The target was a TFIIB-type domain-containing protein from Terriglobia.

Target sequence: MKTRKLEIACPQCGSKEVFYSCTPGCCFNHVCSDCGTTFEPATTATGRTAQGIIPPDPLPDATDPTAECARCTSTEVYMTPDGACVCAKCGSLLTLELTEIAPG

Starting nanobody, numbered sequentially along the chain: EVQLVESGGGLVQPGGSLTLSCAASGSISRIYIMAWYRQAPGKKRELVAGIASNGYAKYMDSVKGRFTISRDNAKNSVYLQMNSLRAEDTAVYYCAALIKTLSGRPADYWGQGTLVTVSS

Modelled complex:
């Protein structure tokens, strides 16, 4: 299945201008460029898996939204055509929740 | 284009204090996150503290209670007040920021570093 980059809307204002700003050991996760709200995506495994996962082309860059797979901790987590999340490393189908929301 | 310039590093005795400053300049639309990293000789660069535009701050465990990060949004500046300094705080300290330029997407920018030496 073809996949696309994660699409995350700001939980405060709905903007899709959301950027990841984190390096190993970073203390912030995602920031809305329109209102300054910060938050952390978290995933939960559904228990189902998929095969034949085609990563996005081009791959996400360093500031594109990202999340860790709840099963294998890979950051190769992408959107399926029907708007779900999938880990390209282990094939886990995931649900996404936004946590640690701090309004700007 | 965009530049981050650190200042305030130097030599200080154990138990002493220093304030680091960093100013961002250039074609800046918004600064979302500012942070301090440090790198001691032979070690990997590590996050010391970060602060969002709304004032929300985070610290590495070893500096909590001793270091305070603050920012002045009007001056595009970030500060690190370092108290109760220890020999293990000796490092080059780097300012970093997530900045949207007037014509670009947000990106990470880094300063050149300022040396802090804690020694008797």
């Amino acid at each position: 299945m073809k996949t696309r980059k994660l699409e995350i809307a700001c939980p405060q204002c709905g903007s899709k201008e959301v950027f990841y700003s984190c390096t190993p050991g970073c203390c912030f996760n995602h920031v809305c460029s329109d209102c300054g709200t910060t938050f952390e995506p978290a995933t939960t495994a559904t228990g189902r898996t998929a095969q034949g996962i085609i990563p996005p082309d081009p791959l996400p860059d360093a500031t594109d939204p990202t999340a860790e797979c709840a099963r294998c901790t890979s950051t190769e987590v992408y959107m399926t055509p029907d708007g779900a999340c999938v880990c390209a490393k282990c094939g886990s189908l995931l649900t996404l929740e936004l946590t640690e929301i701090a309004p700007g | 284009e965009v530049q981050l310039v650190e200042s305030g590093g130097g030599l200080v005795q154990p138990g002493g204090s220093l304030t680091l400053s960093c100013a961002a300049s250039g074609s800046i639309s918004r600064i979302y996150i500012m942070a301090w990293y440090r790198q001691a000789p032979g070690k990997k660069r590590e996050l010391v503290a970060g602060i969002a535009s709304n004032g929300y701050a985070k610290y590495m465990d070893s500096v909590k209670g001793r270091f305070t990060i603050s920012r002045d949004n009007a001056k595009n500046s970030v500060y690190l007040q370092m108290n109760s300094l220890r020999a293990e705080d000796t490092a080059v300290y780097y300012c970093a920021a997530l900045i949207k330029t007037l014509s670009g997407r947000p990106a990470d920018y880094w300063g050149q570093g300022t040396l802090v030496t804690v020694s008797s």

None of these binders was made or tested, so every structure and outcome here is a prediction.

## Variant 1

Let's begin in the binder's CDR1, with Y32→F. We can't say what the tyrosine touched, because the starting design had no reliable placement on the target. With this mutation made, binding was predicted to be better.

The phenylalanine rested against target V31, S33 and G36. It lacks only tyrosine's hydroxyl, so perhaps that polar group was costly to bury here. This variant became the reference, our name for the best design so far, on which each new variant was built.

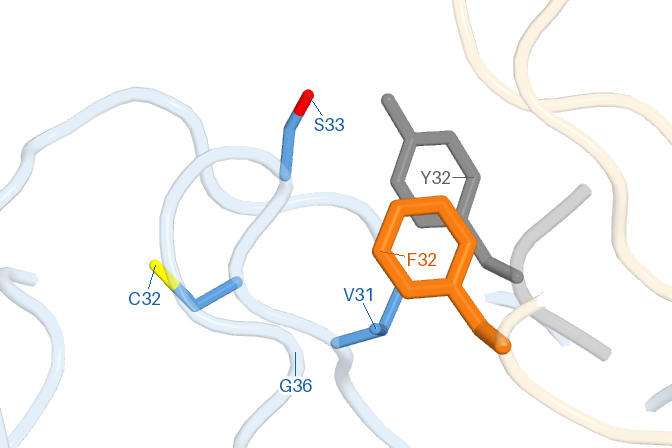
Y32→F beside target V31, S33 and G36, with the old side chain in gray, the new one in orange and target residues in blue. Throughout, dashed lines are the polar contacts of just the one model drawn; some don't hold up in repeat predictions, and the text doesn't count them.

## Variant 2

Next came F32→L + S53→L + R105→D, one mutation in each CDR. Binder F32 lay on the patch we just met, and S53 had no consistent partner. R105 touched target F19, hydrogen-bonded to T63 and formed salt bridges with D61 and D64. The combination appeared to improve predicted binding and became the reference.

The binder shifted, putting L32 against target F19 and S33, and L53 against S33 and G36. Binder N54 traded a hydrogen bond to the target backbone at P103 for one at G36. Notice that D105 gave up the salt bridges and sat near the similarly charged target D61. The new CDR2 packing may have outweighed that cost.

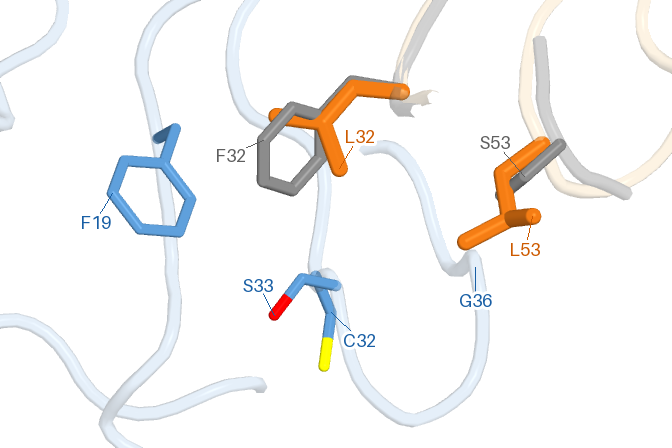
F32→L + S53→L near target F19, S33 and G36, with the old binder overlaid on the new pose.

## Variant 3

In CDR2, A52→F replaced an alanine that touched target F28. This was likely a major setback for binding.

The nanobody could no longer be placed with confidence, leaving no contacts to inspect. A rigid aromatic ring may simply have been too bulky for the space beside F28.

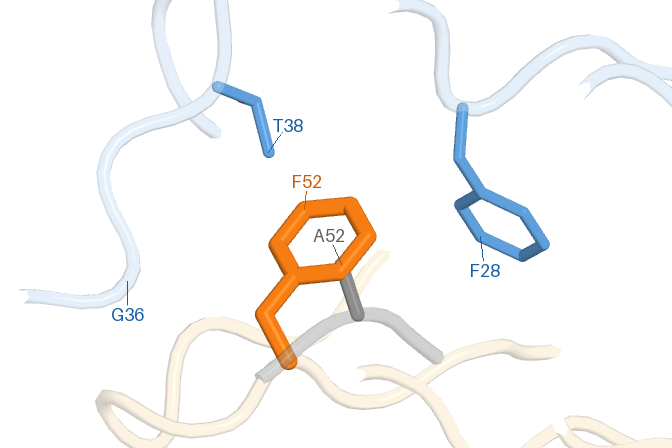
A52→F with target F28, G36 and T38.

## Variant 4

Now to CDR3, and A97→L + K100→N. Binder A97 made no lasting contact, while K100 lay against target F19 and formed a salt bridge with E17. Think of this pair as a large downgrade to predicted binding.

N100 kept F19 but, being uncharged, lost the salt bridge, and L97 found no partner. The binder moved, losing hydrogen bonds from its Y37 and K58 to the target backbone, along with L98's contact with target S21. Either mutation could have been responsible.

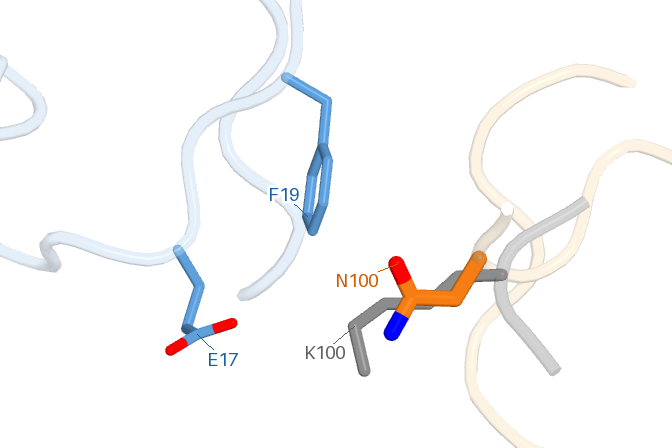
K100→N with target E17 and F19.

## Variant 5

A52→L + D108→N changed the alanine on target F28 and a CDR3 aspartate that hydrogen-bonded to target T23. Predicted affinity stood about level with that of the reference, which stayed in place.

L52 reached target V31 and T38 as well as F28. N108 bonded to the backbone of target P24, while binder Y37 switched its backbone bond from P24 to C26. So position 52 could accommodate leucine, which is more flexible than phenylalanine, though the pair brought no net gain.

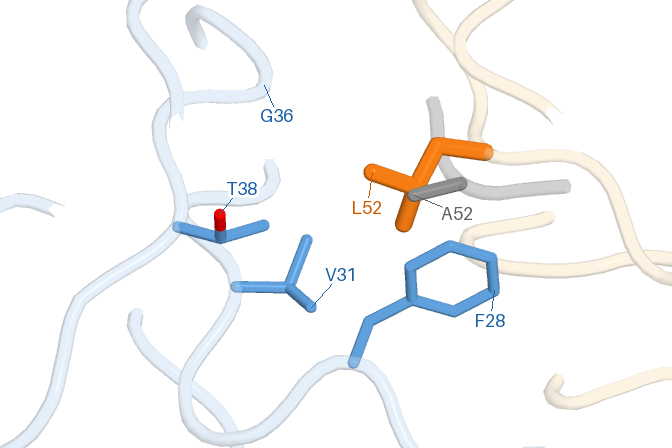
A52→L among target F28, V31 and T38.

## Variant 6

The same leucine returned in A52→L + Y56→R. In the reference, both CDR2 residues touched target F28, and Y56 also met P103. With these mutations made, binding was likely to be far poorer.

L52 contacted target F28 and V31. R56 kept P103 and hydrogen-bonded to T38, but left F28. Elsewhere, binder R30 gained a salt bridge with target D34, while binder L53 and K100 lost packing. Since L52 had just been tolerated, suspicion falls on removing the tyrosine ring, although arginine was never tried alone.

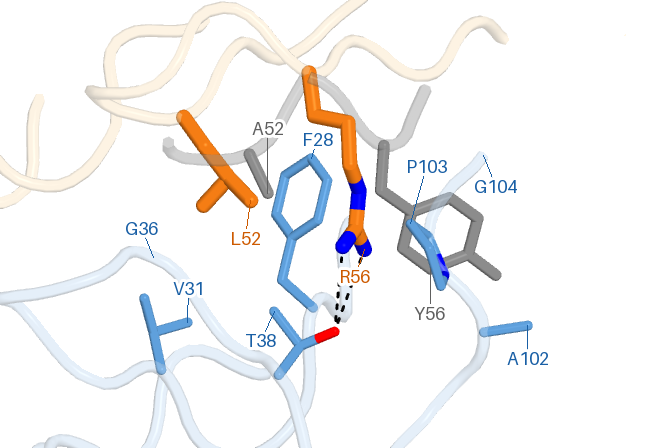
A52→L + Y56→R near target F28, V31, T38 and P103.

## Variant 7

Then came L32→F + D108→P. Binder L32 sat on target F19 and S33, and D108 had its hydrogen bond to target T23. The pair appeared to strengthen modelled binding, and both mutations entered the reference.

F32 covered target F19, V31 and S33, whereas P108 made no regular contact. Binder I33 picked up target C22 and T23, and L53 added V31. The ring may have filled the hydrophobic patch more fully, or proline may have stiffened CDR3; we can't separate the two.

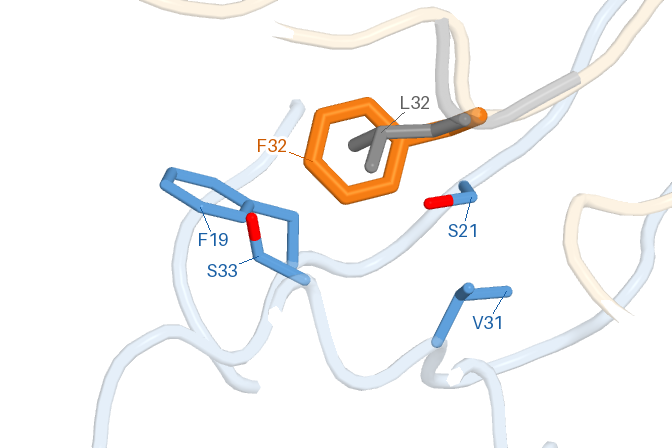
L32→F with target F19, V31 and S33.

## Variant 8

F32→N put a small amide in place of the ring lying across target F19, V31 and S33. It was likely a severe setback for binding.

No dependable binding pose emerged. Because this mutation came alone, it suggests that position 32 needed a hydrophobic side chain to cover those greasy target residues.

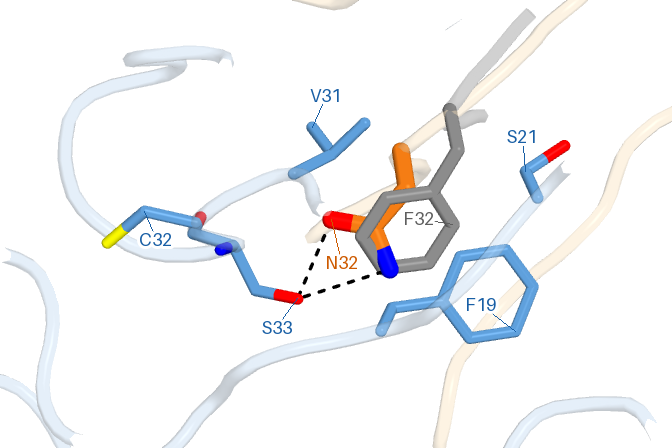
F32→N with target F19, S21, V31 and S33.

## Variant 9

F32→W + Y56→F + P106→S involved all three CDRs. Binder F32 touched target F19, V31 and S33; Y56 now touched F28 and I101; and P106 touched F19 and T63. Think of this set as a steep downgrade to expected binding.

The binder's position became uncertain. Tryptophan might have crowded its patch, the tyrosine hydroxyl might have mattered, or serine might have loosened CDR3. The result doesn't tell us which.

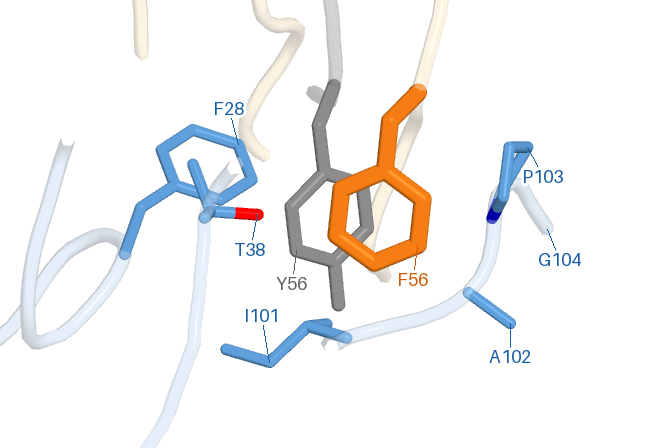
Y56→F near target F28, I101 and P103.

## Variant 10

L53→S restored the starting serine, replacing a leucine that lay over target V31, S33 and G36. Computed affinity stood far below that of the reference.

There was no convincing pose. Serine, short and polar, presumably couldn't supply leucine's nonpolar surface. Variant 1 had docked with serine here, so leucine wasn't essential in every setting, but this reference seemed to depend on it.

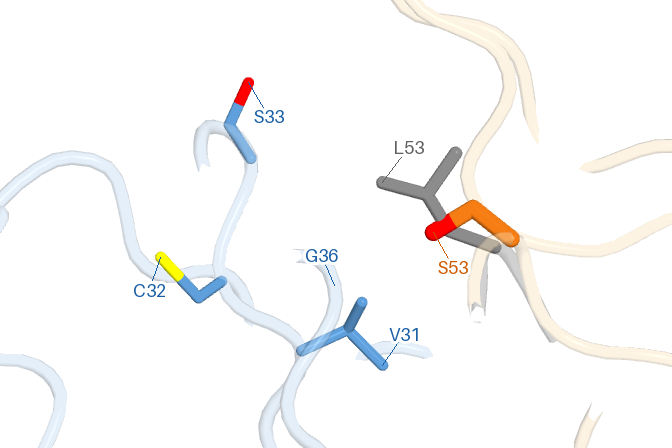
L53→S near target V31, S33 and G36, with the variant overlaid on the reference pose.

## Variant 11

Consider A52→G + D105→N. It removed the binder methyl group touching target F28 and neutralized the aspartate near target D61. With both changes made, binding was expected to be much poorer.

The model gave no trustworthy arrangement. Easing charge repulsion should ordinarily help, so glycine is a plausible culprit, since it sacrifices packing and loosens the backbone. Neither mutation was isolated, however.

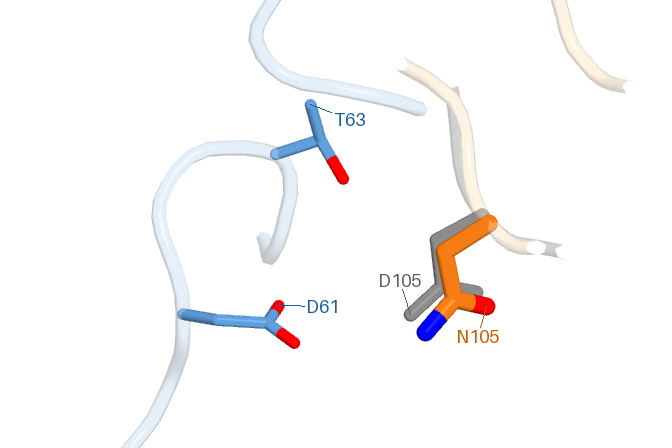
D105→N near target D61 and T63, with the variant superimposed on the reference pose.

## Variant 12

In L53→S + L98→D + D105→R, the outgoing residues were the leucine on target V31, S33 and G36, a CDR3 leucine on target S21, and the aspartate near target D61. Together they appeared to impair predicted binding severely.

Without a credible pose, we can't tell whether arginine regained its salt bridges. L53→S had been very damaging alone, so any further cost of putting a charge against S21 remained unknown.

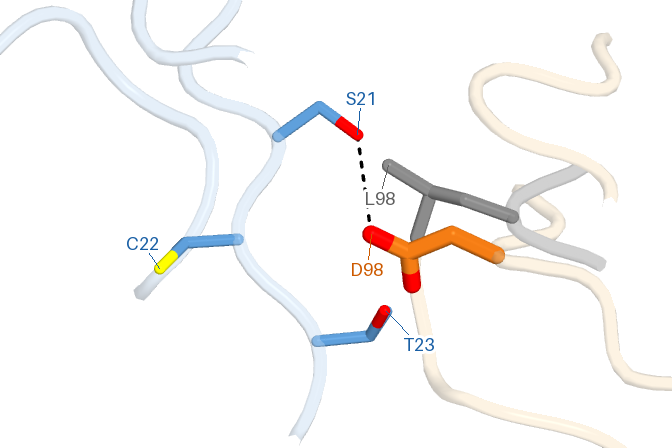
L98→D with target S21, C22 and T23.

## Variant 13

Next was I33→H + A52→T + N54→S. Binder I33, in CDR1, contacted target S21, C22, T23 and F28. A52 also touched F28, and N54 bonded to the backbone of target G36. This was likely a large setback for binding.

The binder settled differently. H33 kept target F28 and hydrogen-bonded to S21, but lost C22 and T23. T52 touched F28 and A102, and S54 bonded to the P103 backbone. Binder F32 left target F19, and binder Y37 lost its bond to T23. The new polar contacts apparently couldn't replace the earlier fit, though no single mutation can be blamed.

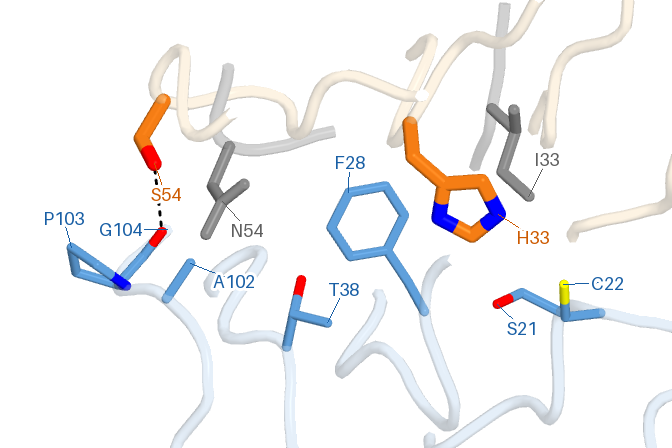
I33→H + N54→S near target S21, C22, F28 and P103.

## Variant 14

A52→I + L53→N + K100→I altered the alanine on target F28, the leucine on V31, S33 and G36, and the lysine on F19. Think of the trio as a major downgrade to modelled binding.

No clear docking position survived. A polar residue at 53 echoed the serine result, but isoleucine, which branches close to the backbone, might also have fitted badly at either of its sites.

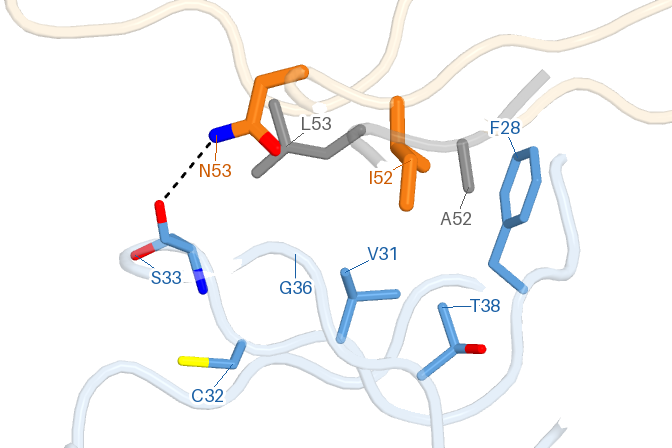
A52→I + L53→N with target F28, V31, S33 and G36.

## Variant 15

Now take G50→E + L98→F + D105→F. Binder G50, in CDR2, only grazed target C26 and F28; L98 rested on target S21; and D105 lay near target D61. Predicted affinity fell far below that of the reference.

The complex was too uncertain for contacts to explain why. Every replacement added bulk, and glutamate may also have pushed a charge into a cramped, nonpolar spot.

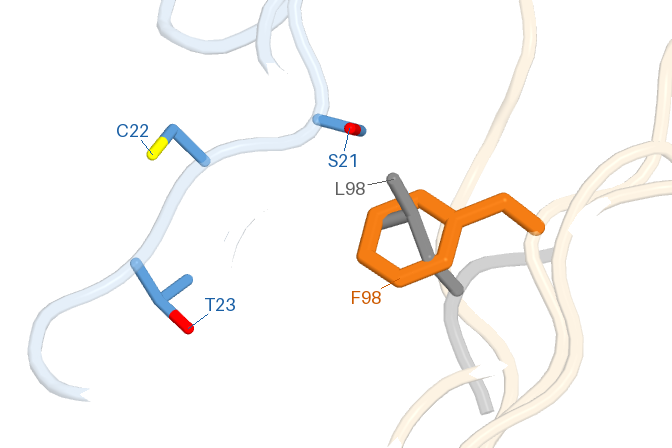
L98→F beside target S21, C22 and T23.

## Variant 16

Y56→N exchanged the CDR2 ring on target F28 and I101 for an amide. With that mutation made, binding was likely to be poorer.

N56 still touched target F28, traded I101 for P103, and hydrogen-bonded to the G104 backbone. That bond seemingly repaid only part of what the broad aromatic surface had provided.

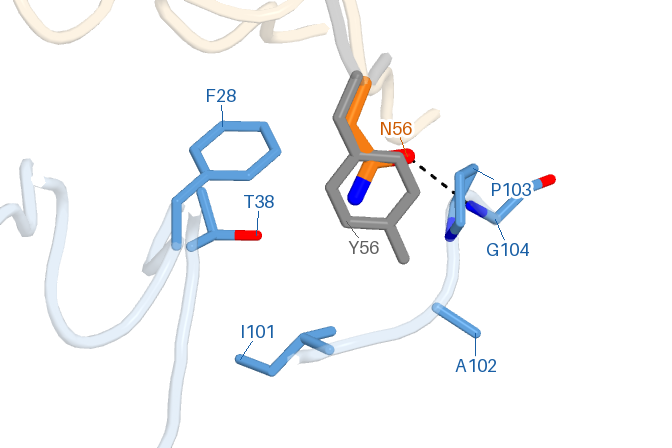
Y56→N with target F28, I101, P103 and G104.

## Variant 17

Y56→T replaced the same tyrosine, on target F28 and I101, with a short, branched side chain. It appeared to weaken predicted binding greatly.

T56 retained only F28. It had neither tyrosine's reach nor asparagine's compensating hydrogen bond, which may explain the larger loss.

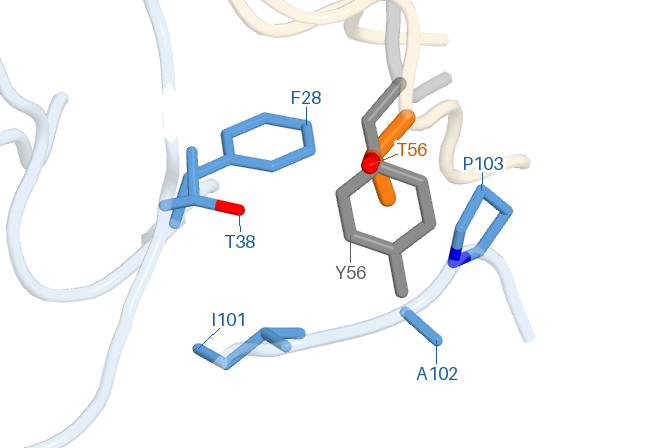
Y56→T with target F28, T38 and I101.

## What the predictions favored

The best design was variant 7, predicted to bind far better than the start and differing from it by Y32→F + S53→L + R105→D + D108→P.

Its sequence: EVQLVESGGGLVQPGGSLTLSCAASGSISRIFIMAWYRQAPGKKRELVAGIALNGYAKYMDSVKGRFTISRDNAKNSVYLQMNSLRAEDTAVYYCAALIKTLSGDPAPYWGQGTLVTVSS

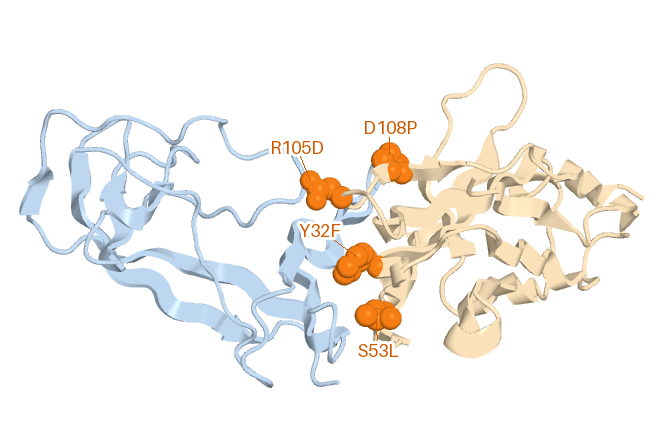
The whole final complex, with the target in pale blue, the binder in pale orange and side chains that differ from the start as orange spheres.

So what should you take away? The predictions favored hydrophobic coverage of the target's strands: phenylalanine at binder position 32 over F19, V31 and S33; leucine at 53 over V31, S33 and G36; and tyrosine at 56 against F28 and the loop residue I101. Single mutations supported each choice. Beside target F28, position 52 suited alanine and tolerated leucine in one pairing.

Other preferences rested on contacts and combined mutations. Binder I33 and L98 supplied aliphatic packing around target S21, while binder K100 and P106 met F19. Binder R30, Y37, N54 and K58 hydrogen-bonded to the target backbone, and framework L47 and W110 touched target C26 and P24, respectively. Binder D105 and P108 were never isolated, so neither earned credit of its own.

The predictions argued against small polar residues at 32, 53 or 56, and against phenylalanine at 52. They favored keeping the close nonpolar fit around target F19, F28 and V31, even when giving it up offered a new hydrogen bond.